Designing a nanobody against a bacterial SH3 domain

The target is a bacterial SH3 domain from Moraxella cuniculi: MNIKLIAFALIGTLGALTANANQYTLQSGSAYIQTKTDGYVYMRNAPHPNATRIQRLNDYTDVQVLSCEGRTVRRTDVAAQGQKGKWCRVSANGRTGYVFSPYLRYY

The starting nanobody, numbered sequentially rather than by an antibody scheme, is: QVQLVESGGGLVQAGGSLRLSCAASGFTDPILRMAWYRQAPGKEREWVAAILVLSDETKYADSVKGRFTISRDNAKNTVYLQMNSLKPEDTAVYYCYVFSARSYWGQGTQVTVSA

The predicted pose of the binder on its target:
Amino acid sequence: MNIKLIAFALIGTLGALTANANQYTLQSGSAYIQTKTDGYVYMRNAPHPNATRIQRLNDYTDVQVLSCEGRTVRRTDVAAQGQKGKWCRVSANGRTGYVFSPYLRYY
Amino acid sequence: QVQLVESGGGLVQAGGSLRLSCAASGFTDPILRMAWYRQAPGKEREWVAAILVLSDETKYADSVKGRFTISRDNAKNTVYLQMNSLKPEDTAVYYCYVFSARSYWGQGTQVTVSA
């Protein structure tokens, strides 16, 4: 679970003598929007593609992923091109909502 | 506590160069991305260039590729934007941006490019 990765990264930042090994461990939850086509996605108020849009998130918008504990689903709509993923709860620009996980690139 | 301090803006003739600096201080979480954005009067703020701190990978908006270079000082949390071959359309307020667990924005520095 992502919380365990956070704890591991914190252990690495406590100055263990192998300090450089943990600089490649992503800070748990830190990610950015990356689509295949210089695009954008919408943050949604519920975990599905027809839910109300909260805000537009352009490519390379930084987000903090709060959880991805939902079911893995395959989106069959044209925009998602059949990709499998989870709807993750994220924070971006002071707002919280859902983003489909294939659009998230972790640091 | 976190501070982003931009400098290096000013007035320059078309074809000229400027170098922007942004000193970042007061961060308690790792800095993951440093970037520059700009906003011209009456327009939305737009991304210009970014550097991923862990990999040193750089990325540029198409409108500035080949003219602008982003870099950072390894000993300091300072990011730079070298702007060459400036055009009047580069006129904007330029904002320093840092991602470190959340997003942080500088106050901006004015760049004005005269014909």

All structures and outcomes here are predictions, not measurements, and real binding may differ.

1. Problem: Would you expect changing binder leucine 54 to arginine and phenylalanine 99 to tryptophan to loosen the hold on the target? Solution: No, the predicted hold tightens, and this mutant becomes the reference. In CDR3, Phe99 lies against target Ser30, Asp62 and Tyr107. The larger Trp99 keeps these contacts, reaches Val63 and Gln64, and hydrogen-bonds to Ser30, although binder Tyr97 stops packing against Asp62. Arg54 in CDR2 only grazes target Tyr107, where leucine had no steady contact. Tryptophan is the likelier contributor, but the substitutions are not tested separately.

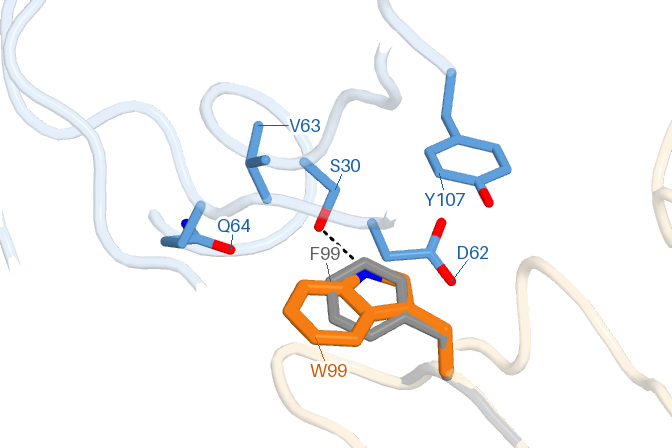
Phenylalanine 99 to tryptophan, overlaid near target Ser30, Asp62, Val63, Gln64 and Tyr107, with the old side chain gray, the new orange and the target blue. Throughout, dashed lines are the polar contacts of just the one model drawn; the text follows the consensus of the predictions, so the two can differ.

2. Problem: Would the nanobody bind better or worse after changing tyrosine 97 to asparagine? Solution: Far worse, the prediction says. Tyr97 in CDR3 hydrogen-bonds to target Asp62, and without it no reliable pose emerges. Asparagine can also donate a hydrogen bond, but is probably too short to stand in.

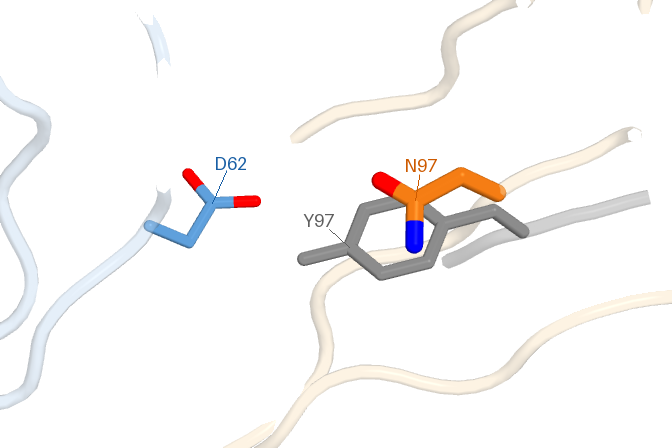
Tyrosine 97 to asparagine, beside target Asp62.

3. Problem: Is the mutant with tyrosine 97 to arginine and alanine 101 to glutamine worth pursuing? Solution: No, its predicted binding is much weaker. Ala101 in CDR3 only brushes target Ser30 and Gln64. Arginine might seem a natural partner for target Asp62, yet the mutant has no dependable placement, so charge may not replace tyrosine's shape.

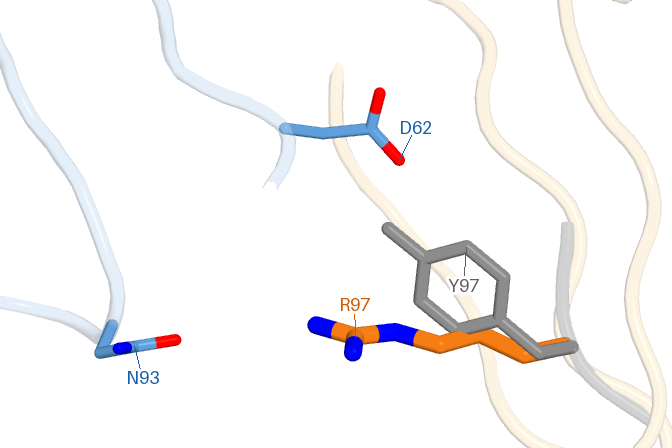
Tyrosine 97 to arginine, overlaid near target Asp62 and Asn93.

4. Problem: Would you expect leucine 32 to proline with arginine 33 to phenylalanine to loosen the hold? Solution: Yes, the modelled hold loosens greatly, and the pose becomes uncertain. Both original CDR1 residues rest against target Tyr107, and Arg33 also hydrogen-bonds to it and forms a salt bridge with Asp62. Phenylalanine can make neither polar link, while proline may distort the loop.

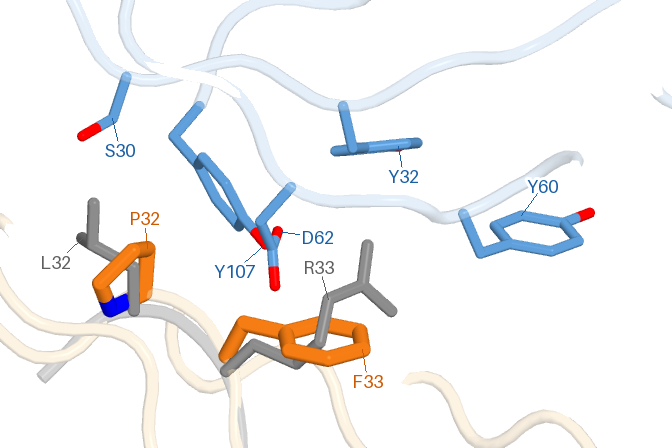
Leucine 32 to proline and arginine 33 to phenylalanine, overlaid near target Asp62 and Tyr107.

5. Problem: Is binding better or worse after changing both leucine 32 and tyrosine 97 to phenylalanine? Solution: Much worse, by prediction, with no convincing pose. Phe97 keeps the ring but lacks the hydroxyl that bonds to target Asp62. Phe32 may also crowd target Tyr107, so either substitution could be responsible.

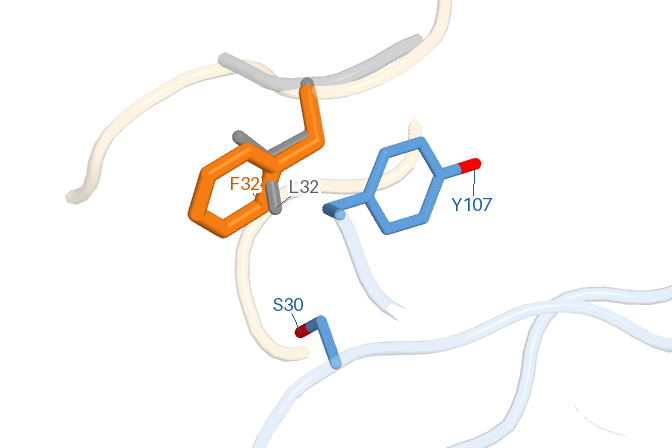
Leucine 32 to phenylalanine, near target Ser30 and Tyr107.

6. Problem: Is the mutant with leucine 32 to valine and arginine 54 to asparagine worth pursuing? Solution: No, it is expected to bind far worse, and it cannot be placed confidently. Arg54 hardly meets the target, so suspicion falls on the shorter valine, which may not reach target Tyr107 as leucine does.

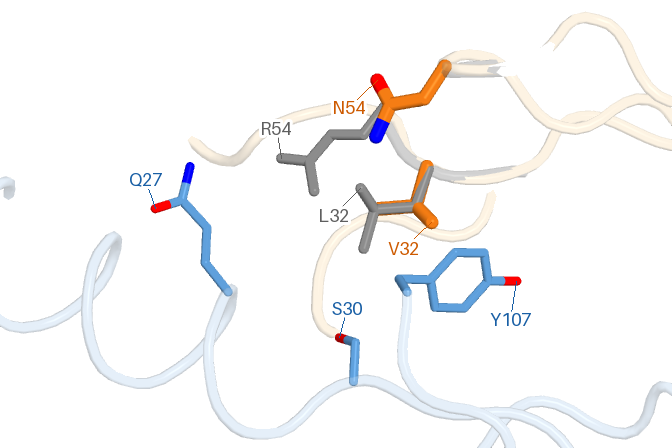
Leucine 32 to valine and arginine 54 to asparagine, overlaid near target Ser30 and Tyr107.

7. Problem: Would you expect aspartate 29 to histidine with leucine 32 to methionine to loosen the hold? Solution: Yes, the computed hold loosens. CDR1 position 29 has no steady contact before or after, Met32 still leans on target Tyr107, and binder Arg33 gains a hydrogen bond to the backbone of target Tyr60. The contacts do not explain the loss.

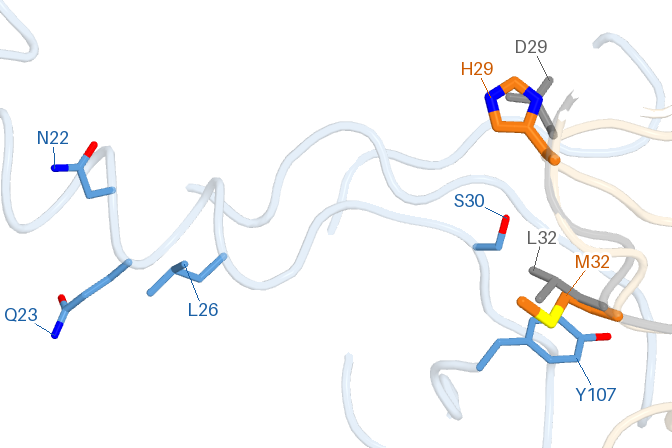
Aspartate 29 to histidine and leucine 32 to methionine, with target Asn22, Gln23, Leu26, Ser30 and Tyr107.

8. Problem: Would the nanobody bind better or worse after proline 30 to tryptophan and lysine 59 to aspartate? Solution: Worse, according to the model. In CDR1, where Pro30 had no steady contact, Trp30 meets target Tyr24 and makes a backbone hydrogen bond with Gln27. However, the pose shifts, and in CDR2 the short Asp59 scarcely reaches target Tyr60, against which lysine lay. New contacts do not guarantee improvement.

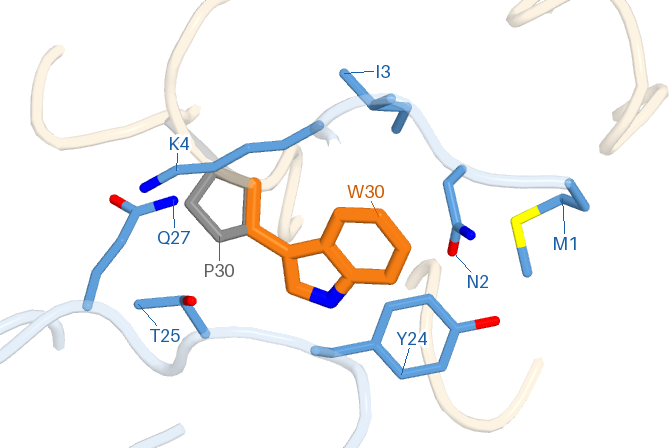
Proline 30 to tryptophan, overlaid near target Tyr24 and Gln27.

9. Problem: Is changing both leucine 32 and arginine 33 to tyrosine worth pursuing? Solution: No, predicted binding falls sharply, leaving no trustworthy pose. Tyrosine can hydrogen-bond but cannot replace the salt bridge to target Asp62, and adjacent rings may be too bulky beside target Tyr107.

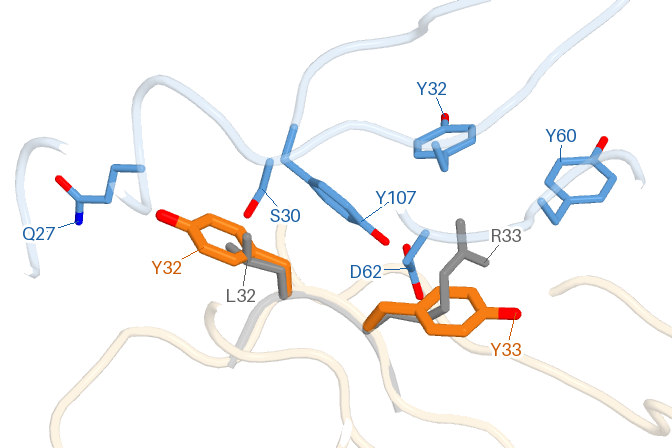
Leucine 32 and arginine 33 to tyrosine, overlaid near target Asp62 and Tyr107.

10. Problem: Would you expect leucine 52 to glutamate with lysine 59 to arginine to loosen the hold? Solution: No, the modelled hold tightens, making this the reference. In CDR2, Glu52 gives up leucine's packing on target Tyr107 and just skims target Tyr32. Arg59 lies against target Tyr60 as lysine did, and binder Arg33 gains a hydrogen bond to that tyrosine's backbone. Arginine's flat end may suit the ring, but the credit cannot be divided.

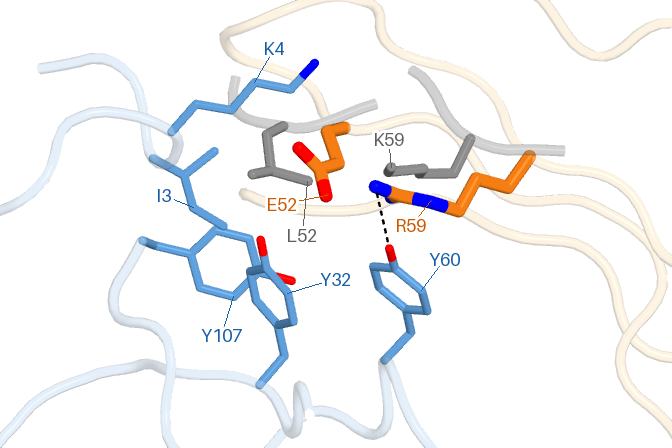
Leucine 52 to glutamate and lysine 59 to arginine, near target Tyr32, Tyr60 and Tyr107.

11. Problem: Is binding better or worse after leucine 32 to phenylalanine and arginine 33 to tryptophan? Solution: Far worse, in the prediction, and the pose is unresolved. Arg33 links target Tyr60, Asp62 and Tyr107. Tryptophan removes its charge, and both substitutions add bulk, which probably suits this spot poorly.

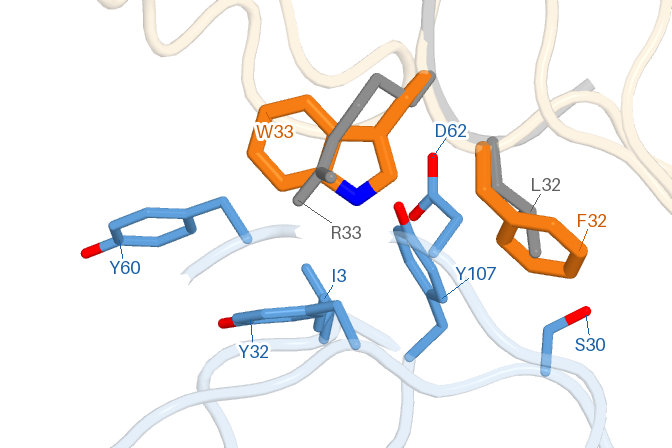
Leucine 32 to phenylalanine and arginine 33 to tryptophan, overlaid near target Tyr60, Asp62 and Tyr107.

12. Problem: Is the mutant with serine 55 to tyrosine and tyrosine 97 to lysine worth pursuing? Solution: No, it is expected to bind much worse, with no credible placement. Ser55 in CDR2 has no steady contact, so the likelier cause is losing Tyr97's bond to target Asp62, which a positive charge again fails to rescue.

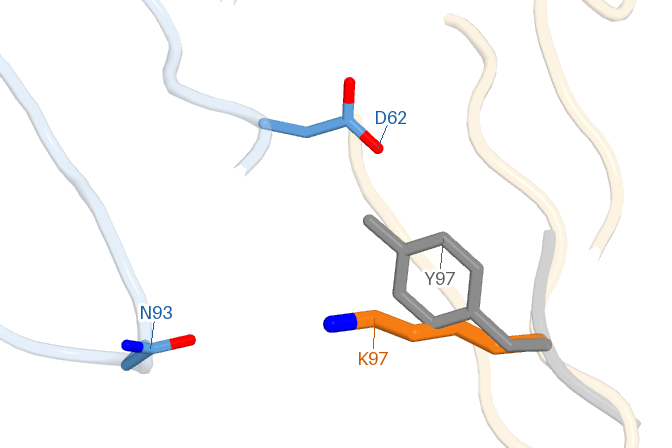
Tyrosine 97 to lysine, overlaid near target Asp62 and Asn93.

13. Problem: Would you expect arginine 33 to lysine to loosen the hold? Solution: No, the predicted hold tightens, and this mutant becomes the reference. Lys33 loses the hydrogen bond to target Tyr107 but keeps the Asp62 salt bridge and the Tyr60 backbone bond, and now packs against Tyr60. Binder Ala50 and framework Trp47 also settle against that tyrosine, and Glu52 hydrogen-bonds to it, while Trp99 leaves target Tyr107. The slimmer lysine seems to let the binder close around Tyr60.

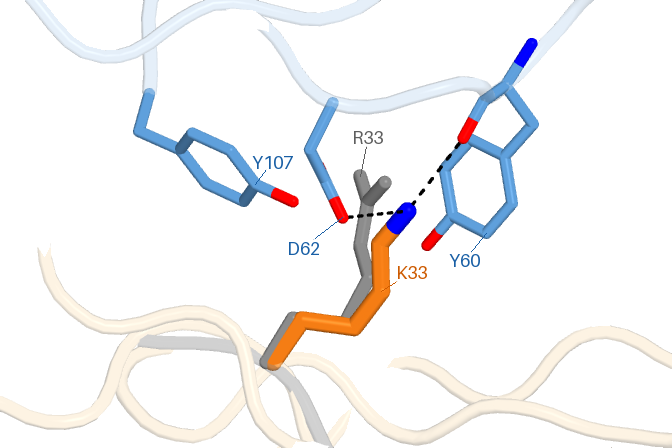
Arginine 33 to lysine, overlaid near target Tyr60, Asp62 and Tyr107.

14. Problem: Would the nanobody bind better or worse after returning glutamate 52 to leucine and arginine 59 to lysine? Solution: Worse, the model suggests. In the reference, Glu52 hydrogen-bonds to target Tyr60 and Arg59 to target Tyr32, and both bonds disappear. Binder Lys33 and Ala50 stop packing on Tyr60, and Lys33 on Asp62 as well. Trp99 regains target Tyr107, apparently too little compensation.

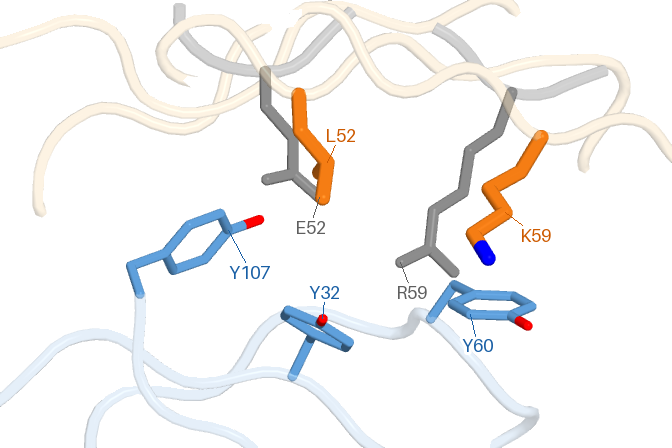
Glutamate 52 to leucine and arginine 59 to lysine, near target Tyr32, Tyr60 and Tyr107.

15. Problem: Is the mutant with arginine 59 to lysine and tryptophan 99 to phenylalanine worth pursuing? Solution: No, its computed binding is weaker. The hydrogen bonds to target Tyr32 and Ser30 go, as does contact with Val63 and Gln64. Phe99 reaches target Tyr107 and binder Tyr97 packs on Asp62 again, but this seems not to offset the combined losses.

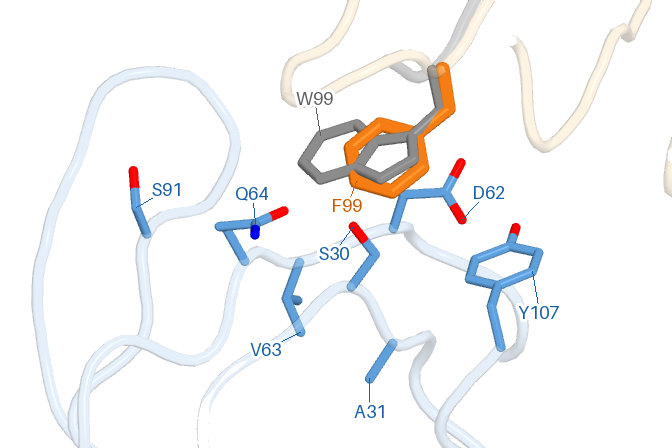
Tryptophan 99 to phenylalanine, near target Ser30, Asp62, Val63, Gln64 and Tyr107.

16. Problem: Would you expect arginine 59 to leucine to loosen the hold? Solution: Yes, the predicted hold loosens greatly. Leucine still touches target Tyr60 and removes a positive charge near target Arg105, but cannot hydrogen-bond to target Tyr32. Arginine's reach and polar end appear to outweigh any repulsion.

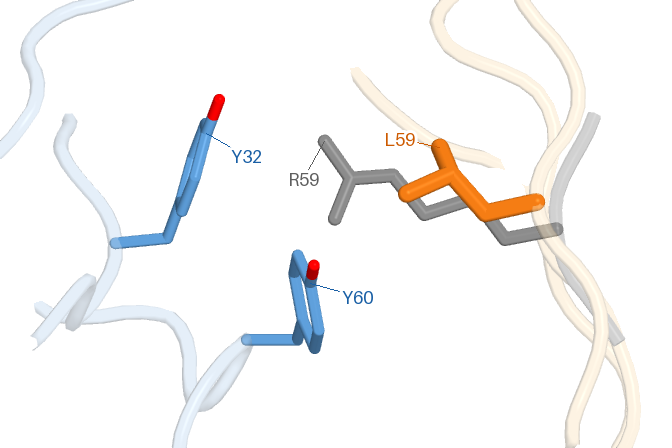
Arginine 59 to leucine, near target Tyr32 and Tyr60.

17. Problem: Is binding better or worse after arginine 54 to phenylalanine and tyrosine 97 to asparagine? Solution: Far worse, by prediction, with no settled pose. Arg54 has no steady contact in the reference, whereas Tyr97 bonds to target Asp62. Asn97 alone was enough for such a loss in mutant 2, and probably is here.

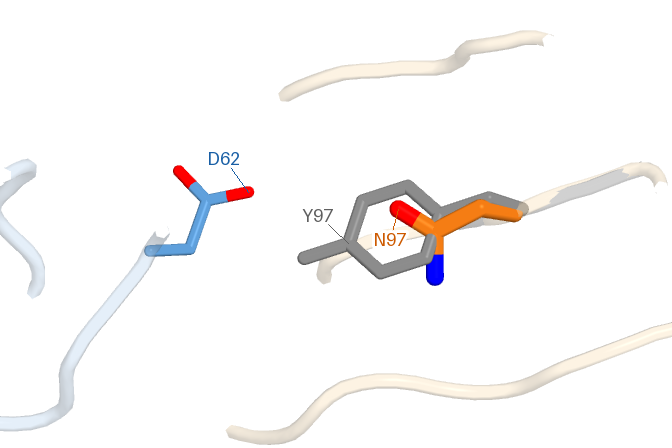
Tyrosine 97 to asparagine, overlaid beside target Asp62.

The best design is mutant 13, carrying Lys33, Glu52, Arg54, Arg59 and Trp99. It is predicted to bind far better than the start, with moderate confidence in its interface: QVQLVESGGGLVQAGGSLRLSCAASGFTDPILKMAWYRQAPGKEREWVAAIEVRSDETRYADSVKGRFTISRDNAKNTVYLQMNSLKPEDTAVYYCYVWSARSYWGQGTQVTVSA

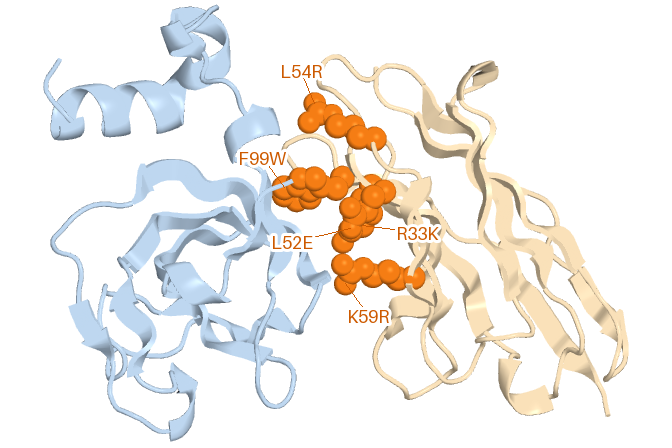
The final complex, with the target pale blue, the binder pale orange and side chains that differ from the start as orange spheres.

What does this target want? The predictions favor a binder that satisfies target Asp62 and surrounds target Tyr60, both on strands. Asp62 takes a salt bridge from binder position 33, where lysine beats arginine, and a hydrogen bond from Tyr97. Tyr60 is enclosed by binder Lys33, Trp47, Ala50, Glu52 and Arg59, with glutamate bonding to it and the long arginine also bonding to target Tyr32. Binder Trp99 supplies a broad ring across target Ser30 and Asp62 to Gln64, while Leu32 offers a medium-sized hydrophobic contact to the target's loop residue Tyr107.

The predictions argue against replacing binder Tyr97 or putting leucine at 59. Aromatic residues at 33, aspartate at 59 and every replacement for Leu32 also fare poorly, though these appear only alongside other substitutions.